Q: What surface of the target does this binder cover?

A: The target is a bacterial cupin type-2 domain-containing protein. The binder, a nanobody, covers a largely nonpolar patch formed by the target's N-terminal stretch, a short strand with its adjoining loop, and a proline-rich segment near the C-terminus. All structures and outcomes here are computed predictions, so real binding may differ.

Q: The target sequence is: MVIDWSKLPAVPGMRPGSVRRGICADQISAVQIEVAADAEFDGKTHWHEHEQILVVVSGFCKIVIDGQTMTARQGDLVFFPSKSRHAVIGTGPEGCVYYELFAPARPDQLPGWVGSSPLRFD

The starting nanobody is: EVQLVESGGGLVQPGGSLTLSCAASGSLSDYYGIAWYRQAPGKKRELVAGIVLEAITFYMDSVKGRFTISRDNAKNSVYLQMNSLRAEDTAVYYCAALLEGSDERLYWGQGTLVTVSS

The predicted pose of the binder on its target:
Amino acid sequence: MVIDWSKLPAVPGMRPGSVRRGICADQISAVQIEVAADAEFDGKTHWHEHEQILVVVSGFCKIVIDGQTMTARQGDLVFFPSKSRHAVIGTGPEGCVYYELFAPARPDQLPGWVGSSPLRFD
Amino acid sequence: EVQLVESGGGLVQPGGSLTLSCAASGSLSDYYGIAWYRQAPGKKRELVAGIVLEAITFYMDSVKGRFTISRDNAKNSVYLQMNSLRAEDTAVYYCAALLEGSDERLYWGQGTLVTVSS
Repeated sequence: MVIDWSKLPAVPGMRPGSVRRGICADQISAVQIEVAADAEFDGKTHWHEHEQILVVVSGFCKIVIDGQTMTARQGDLVFFPSKSRHAVIGTGPEGCVYYELFAPARPDQLPGWVGSSPLRFD
Repeated sequence: EVQLVESGGGLVQPGGSLTLSCAASGSLSDYYGIAWYRQAPGKKRELVAGIVLEAITFYMDSVKGRFTISRDNAKNSVYLQMNSLRAEDTAVYYCAALLEGSDERLYWGQGTLVTVSS
């Protein structure tokens, strides 16, 4: 099936100024994150057992993985190893849009999720 | 106005099977998804399985391989086939729905009791 992101429910993302849309299958899940230019970033890293891929669709984002800062731009693919300490810590003057893919799946990102997040913090 | 009615709960022996049904008001095509939750006595309500966008299914680890969720658009219903039932599956089972669009609110059924006991 072809999925149209614009028809999926939108919920607030992790940070002020971001919007998340998502799908969840049995072994893999995907979200679209839209980040406004004026979104707020606290620099706080998190970790989880899921492997994660971030795909930059437009703009750019600044990312930290295990203390190493990098910039990802449109068309770049960023891999987050299981249990890596990571965060998106900035964006460009026009914001950004990126997809995130997770394995195993993350149903906690669906709208209306009831229960605890799998996100861990040091 | 969303109305969800669960049925199919009951008493079953360990290793047995039950099929739960969730009958939805309106058309299932208006729903982003339907999920099953359960609440055991003295515990918090927890997600069990879900079906989104008509056919995309997911399961929590505790039920994977034992439970199957399915959807029948003609009957406007979602089913939870529960096999190889265990005592820890004893709970009130609720279906919950999310509509397409920007509404974050889950709509809940009244629940159906499943008791797994010898």

Numbering runs sequentially along each chain, without an antibody scheme. What does the binder mutation Y32Q, in CDR1, do?

A: It is predicted to be deleterious. Tyr32 rests against target Leu8, Pro9 and Leu110 and hydrogen-bonds to the backbone of target Gly22. Glutamine has no reliably modelled position, which suggests that the large ring helps seat this loop.

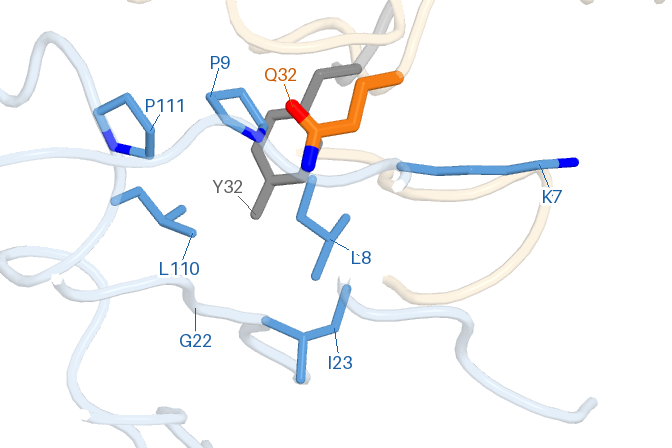
Y32Q near target Leu8, Pro9, Gly22 and Leu110, with the old side chain gray, the new one orange and target residues blue. Each close-up shows one of several predicted models, with close polar atoms joined by dashes; the text counts only contacts that most of the models share.

Q: What about Y32H?

A: Predicted binding is essentially unchanged, and Tyr32 stays. Of tyrosine's contacts, histidine retains only target Pro9. An aromatic ring may therefore matter more here than the hydrogen bond.

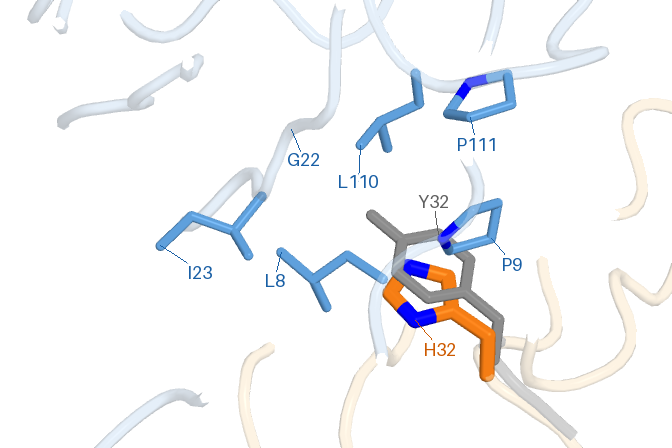
Y32H beside target Leu8, Pro9 and Gly22.

Q: How does I56L, in CDR2, fare?

A: The modelled interaction gets stronger, and this variant becomes the parent sequence, the basis for comparison. Isoleucine touches target Met1 and Ala25, whereas leucine touches Met1 and Ile23. Its different branching may fit this nonpolar spot better, even though binder Tyr59 loses a backbone hydrogen bond to target Asp26 and binder Leu98 loses contact with target Pro9.

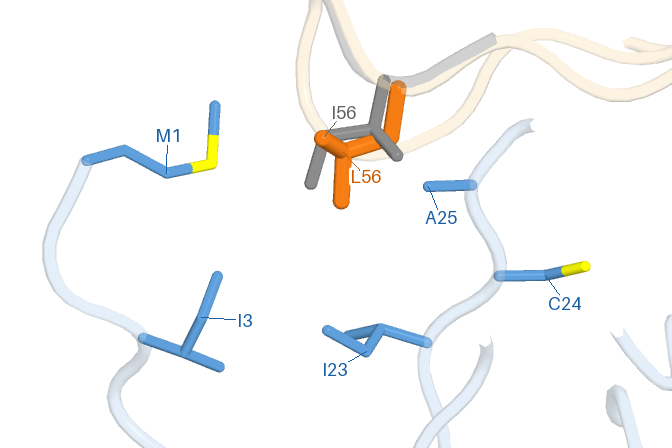
I56L among target Met1, Ile23 and Ala25.

Q: And L56M at the same position?

A: It is predicted to be neutral, so leucine remains. Methionine keeps the contact with target Ile23 and trades Met1 for Ala25. Another flexible, nonpolar chain of similar size seems to serve about equally well.

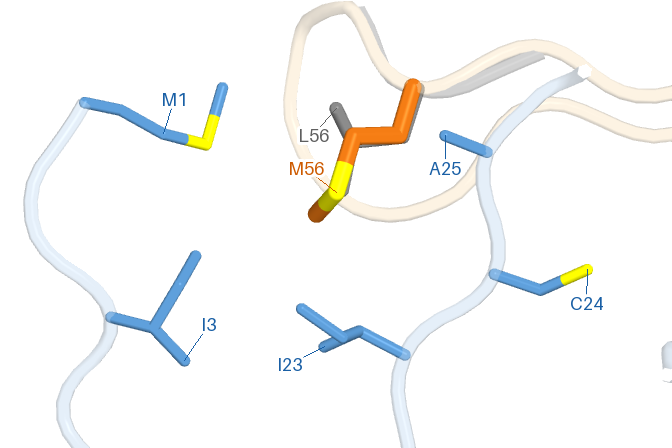
L56M with target Met1, Ile23 and Ala25.

Q: What happens with Y59F, further along CDR2?

A: Predicted binding holds steady, and the mutation is not kept. Either ring only grazes target Asp26, so the tyrosine hydroxyl appears to contribute little.

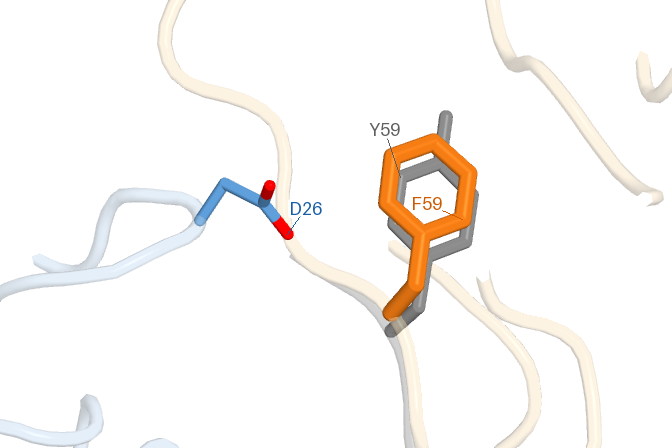
Y59F next to target Asp26.

Q: What does L56E do?

A: The modelled interaction gets much weaker. Leucine's contacts with target Met1 and Ile23 give way to a glutamate that cannot be placed with confidence. The likely cost is bringing a charge, which prefers water, against a hydrophobic surface.

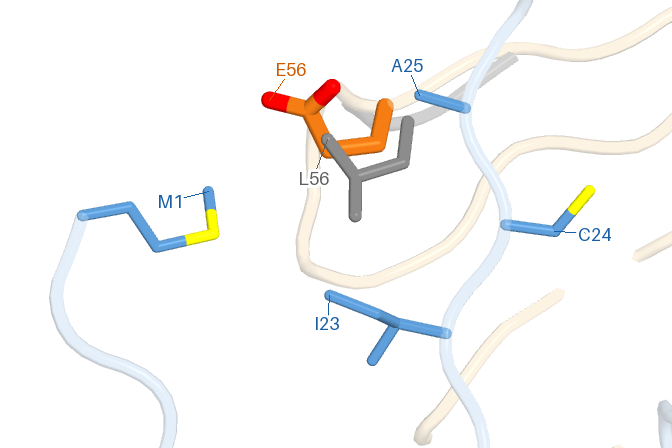
L56E near target Met1, Ile23 and Ala25.

Q: How about L99I, in CDR3?

A: This variant is predicted to be neutral and is set aside. Leu99 only brushes target Pro9, and isoleucine makes no consistent contact, as might be expected at the interface's margin. Binder Glu104 gains a contact with target Pro12, without evident benefit.

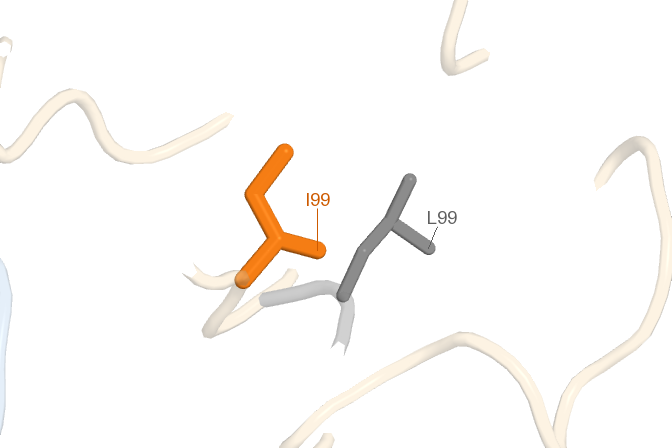
L99I, with no target residue close enough to be drawn.

Q: And E104G, in the same loop?

A: Predicted binding is improved, and Gly104 joins the parent sequence. Glutamate lies against target Val11, while glycine only skims target Pro9, Val11, Pro111 and Gly112. The contacts alone do not explain the gain. Removing a charge from nonpolar surroundings may help, as may glycine's backbone freedom.

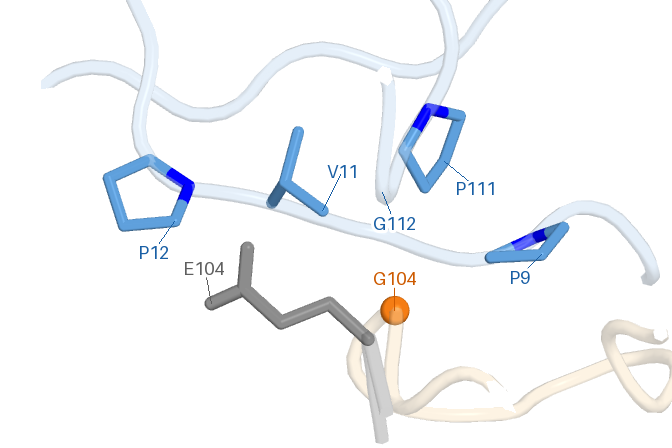
E104G with target Pro9, Val11, Pro111 and Gly112.

Q: What is the effect of S102Y, also in CDR3?

A: Predicted binding is reduced. Serine lightly touches target Pro9 and Ala10, and tyrosine presses more fully against Ala10. Closer contact is not necessarily favorable, and the bulky ring may be hard for this part of the loop to accommodate.

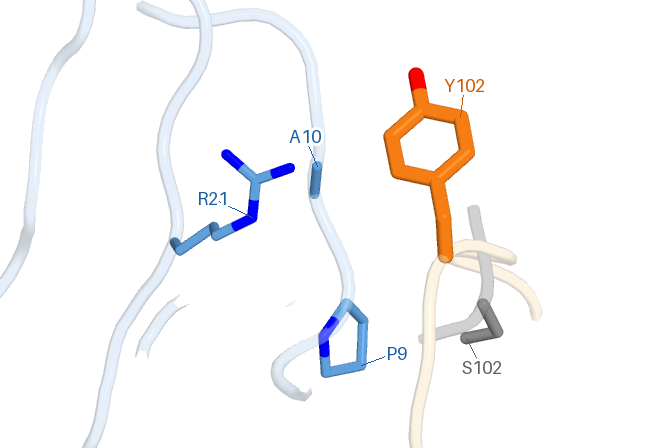
S102Y beside target Pro9, Ala10 and Arg21.

Q: Back in CDR2, what about T57Y?

A: The modelled interaction is about as strong as before, and threonine stays. Both residues form a main-chain hydrogen bond with the backbone of target Asp26, which need not depend on the side chain. New contacts from binder Tyr32 to target Pro111, and from binder Val52 to target Ile23 and Leu110, bring no clear advantage.

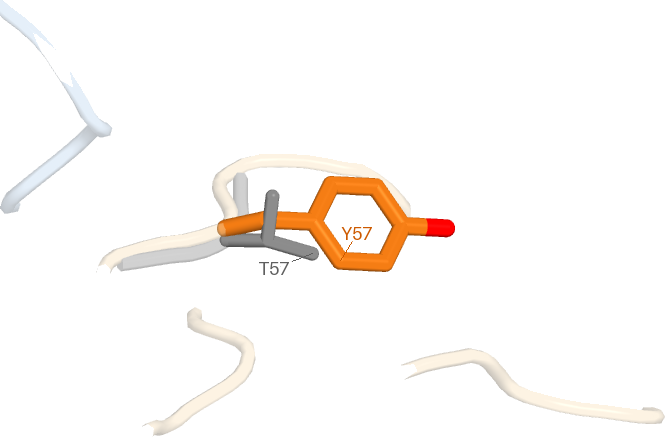
T57Y, shown without any target residues.

Q: How does L56F compare with the parent sequence?

A: It is predicted to be deleterious. Phenylalanine keeps leucine's contacts with target Met1 and Ile23 and also reaches Ile3, but binder Leu53 loses its own contact with Ile3. The larger ring may be crowding its neighbor.

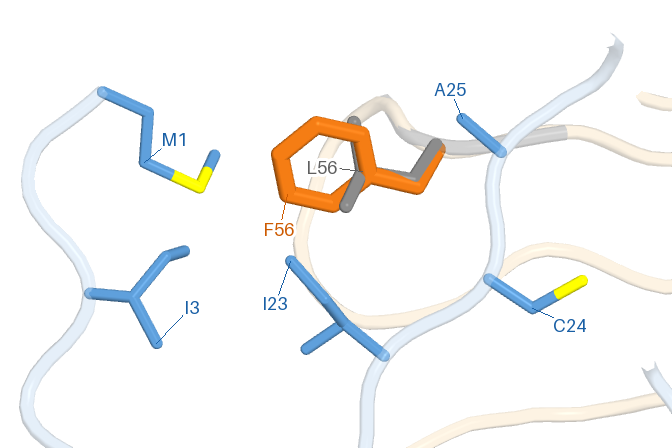
L56F among target Met1, Ile3 and Ile23.

Q: What does E100L do in CDR3?

A: It is predicted to be beneficial and is carried forward. Glutamate lies along target Lys7, whereas leucine only brushes Lys7 and Leu8, and binder Tyr32 gains a contact with target Pro111. Glutamate shows no salt bridge with the lysine, so its charge may cost more than it returns, though the contacts leave the reason uncertain.

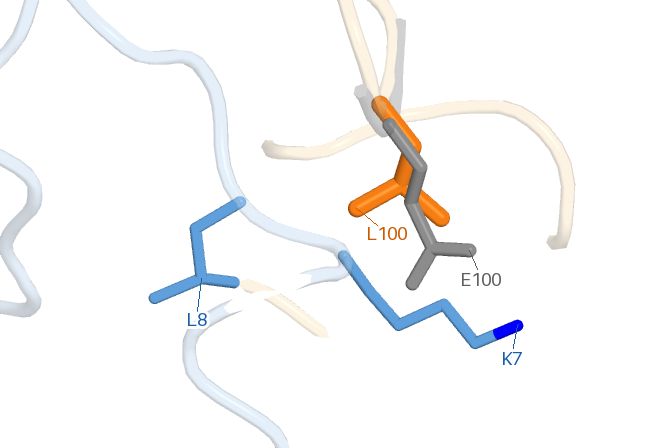
E100L next to target Lys7 and Leu8.

Q: And L53F, in CDR2?

A: Predicted binding is sharply reduced. Like leucine, phenylalanine touches target Met1 and Ile3, and it adds Leu8, while binder Tyr32 loses target Pro111. The ring may be too large and shift how the binder sits, although these changes do not fully explain so large a drop.

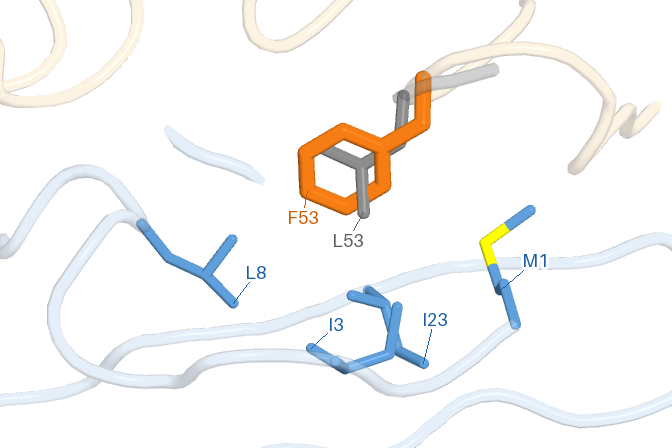
L53F with target Met1, Ile3 and Leu8.

Q: What happens with G101Y, in CDR3?

A: The modelled interaction gets stronger, so Tyr101 enters the parent sequence. It preserves glycine's hydrogen bond to the backbone of target Lys7 and adds side-chain contact with that residue. Aromatic rings pair well with lysine's long chain and positive charge, which may outweigh binder Tyr32 losing its contact with target Pro111.

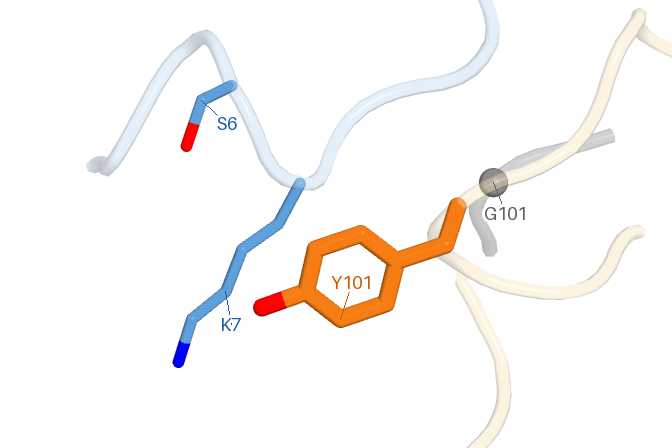
G101Y beside target Ser6 and Lys7.

Q: What about Y101E?

A: The modelled interaction gets weaker. Glutamate keeps both the backbone bond and the contact with target Lys7, but binder Leu100 loses its hold on that lysine. A new salt bridge between binder Lys64 and target Asp26 does not compensate. The lysine seems better served by a ring than by an opposite charge.

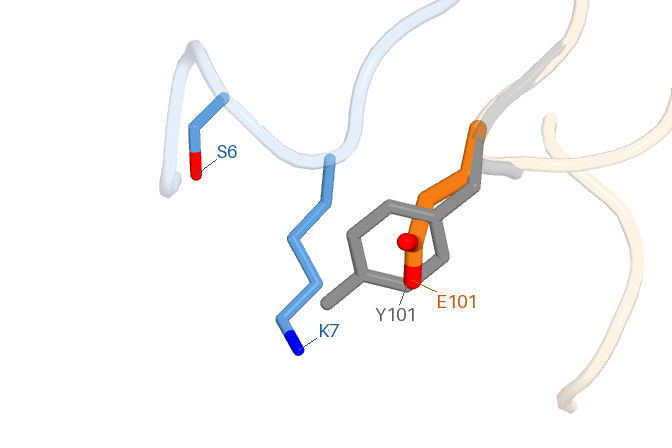
Y101E near target Ser6 and Lys7.

Q: How does Y59H, in CDR2, fare?

A: It is predicted to be neutral, and tyrosine is retained. Where Tyr59 hardly meets target Asp26, histidine hydrogen-bonds to it through both backbone and side chain. Such bonds may simply replace those made with water.

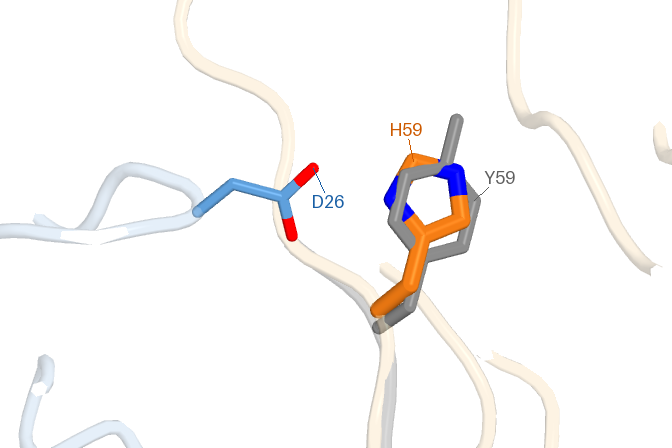
Y59H with target Asp26.

Q: And Y101W, in CDR3?

A: Predicted binding is about the same, so the parent sequence stands. Tryptophan keeps tyrosine's backbone bond and contact with target Lys7 and extends to Ser6. Tyrosine's ring apparently already supplies the useful surface.

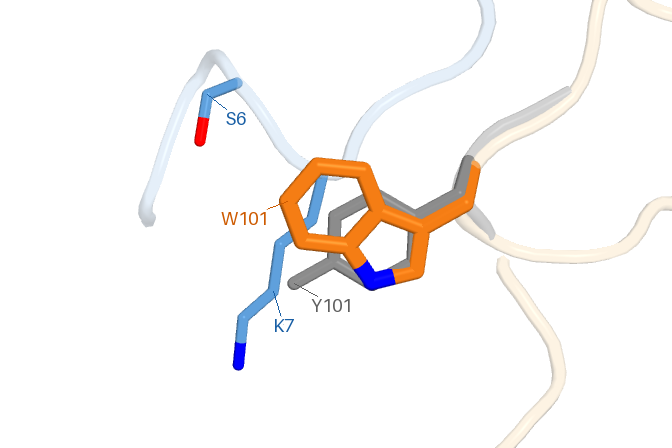
Y101W alongside target Ser6 and Lys7.

Q: Which design is best overall?

A: The variant carrying I56L/E100L/G101Y/E104G. Its predicted binding is greatly improved over the start, and its interface is modelled with confidence. Its sequence is: EVQLVESGGGLVQPGGSLTLSCAASGSLSDYYGIAWYRQAPGKKRELVAGIVLEALTFYMDSVKGRFTISRDNAKNSVYLQMNSLRAEDTAVYYCAALLLYSDGRLYWGQGTLVTVSS

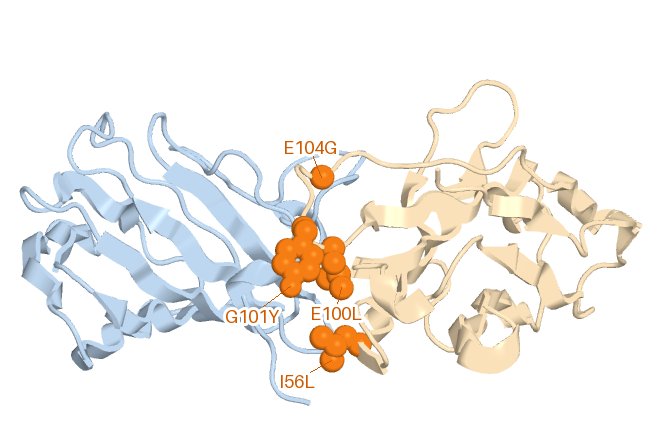
The whole final complex, with the target pale blue, the binder pale orange and the side chains that differ from the start as orange spheres.

Q: What does this target want from a binder?

A: The predictions favor well-fitted nonpolar contact, supported by hydrogen bonds to the target's backbone. In CDR2, that means leucine at 53 against target Met1 and Ile3, and leucine or methionine at 56 against target Ile23. In CDR1, they favor tyrosine or histidine at 32, over target Pro9. In CDR3, they favor leucine at 100 and tyrosine or tryptophan at 101 beside target Lys7, with small residues nearby: glycine at 104, and serine at 102, whose backbone bonds to that of target Ala10 in the final design.

Binder Phe58, Leu98 and Leu106, with framework Tyr37, Leu47 and Met60, cover the target's segment from Pro107 to Trp113, though no variant tests them. Binder positions 57, 59 and 99 tolerate the substitutions tried.

The predictions disfavor phenylalanine at 53 or 56, tyrosine at 102, glutamine at 32, and glutamate at 56, 100, 101 or 104. The largest predicted penalties come from extra bulk at 53 and a negative charge at 56.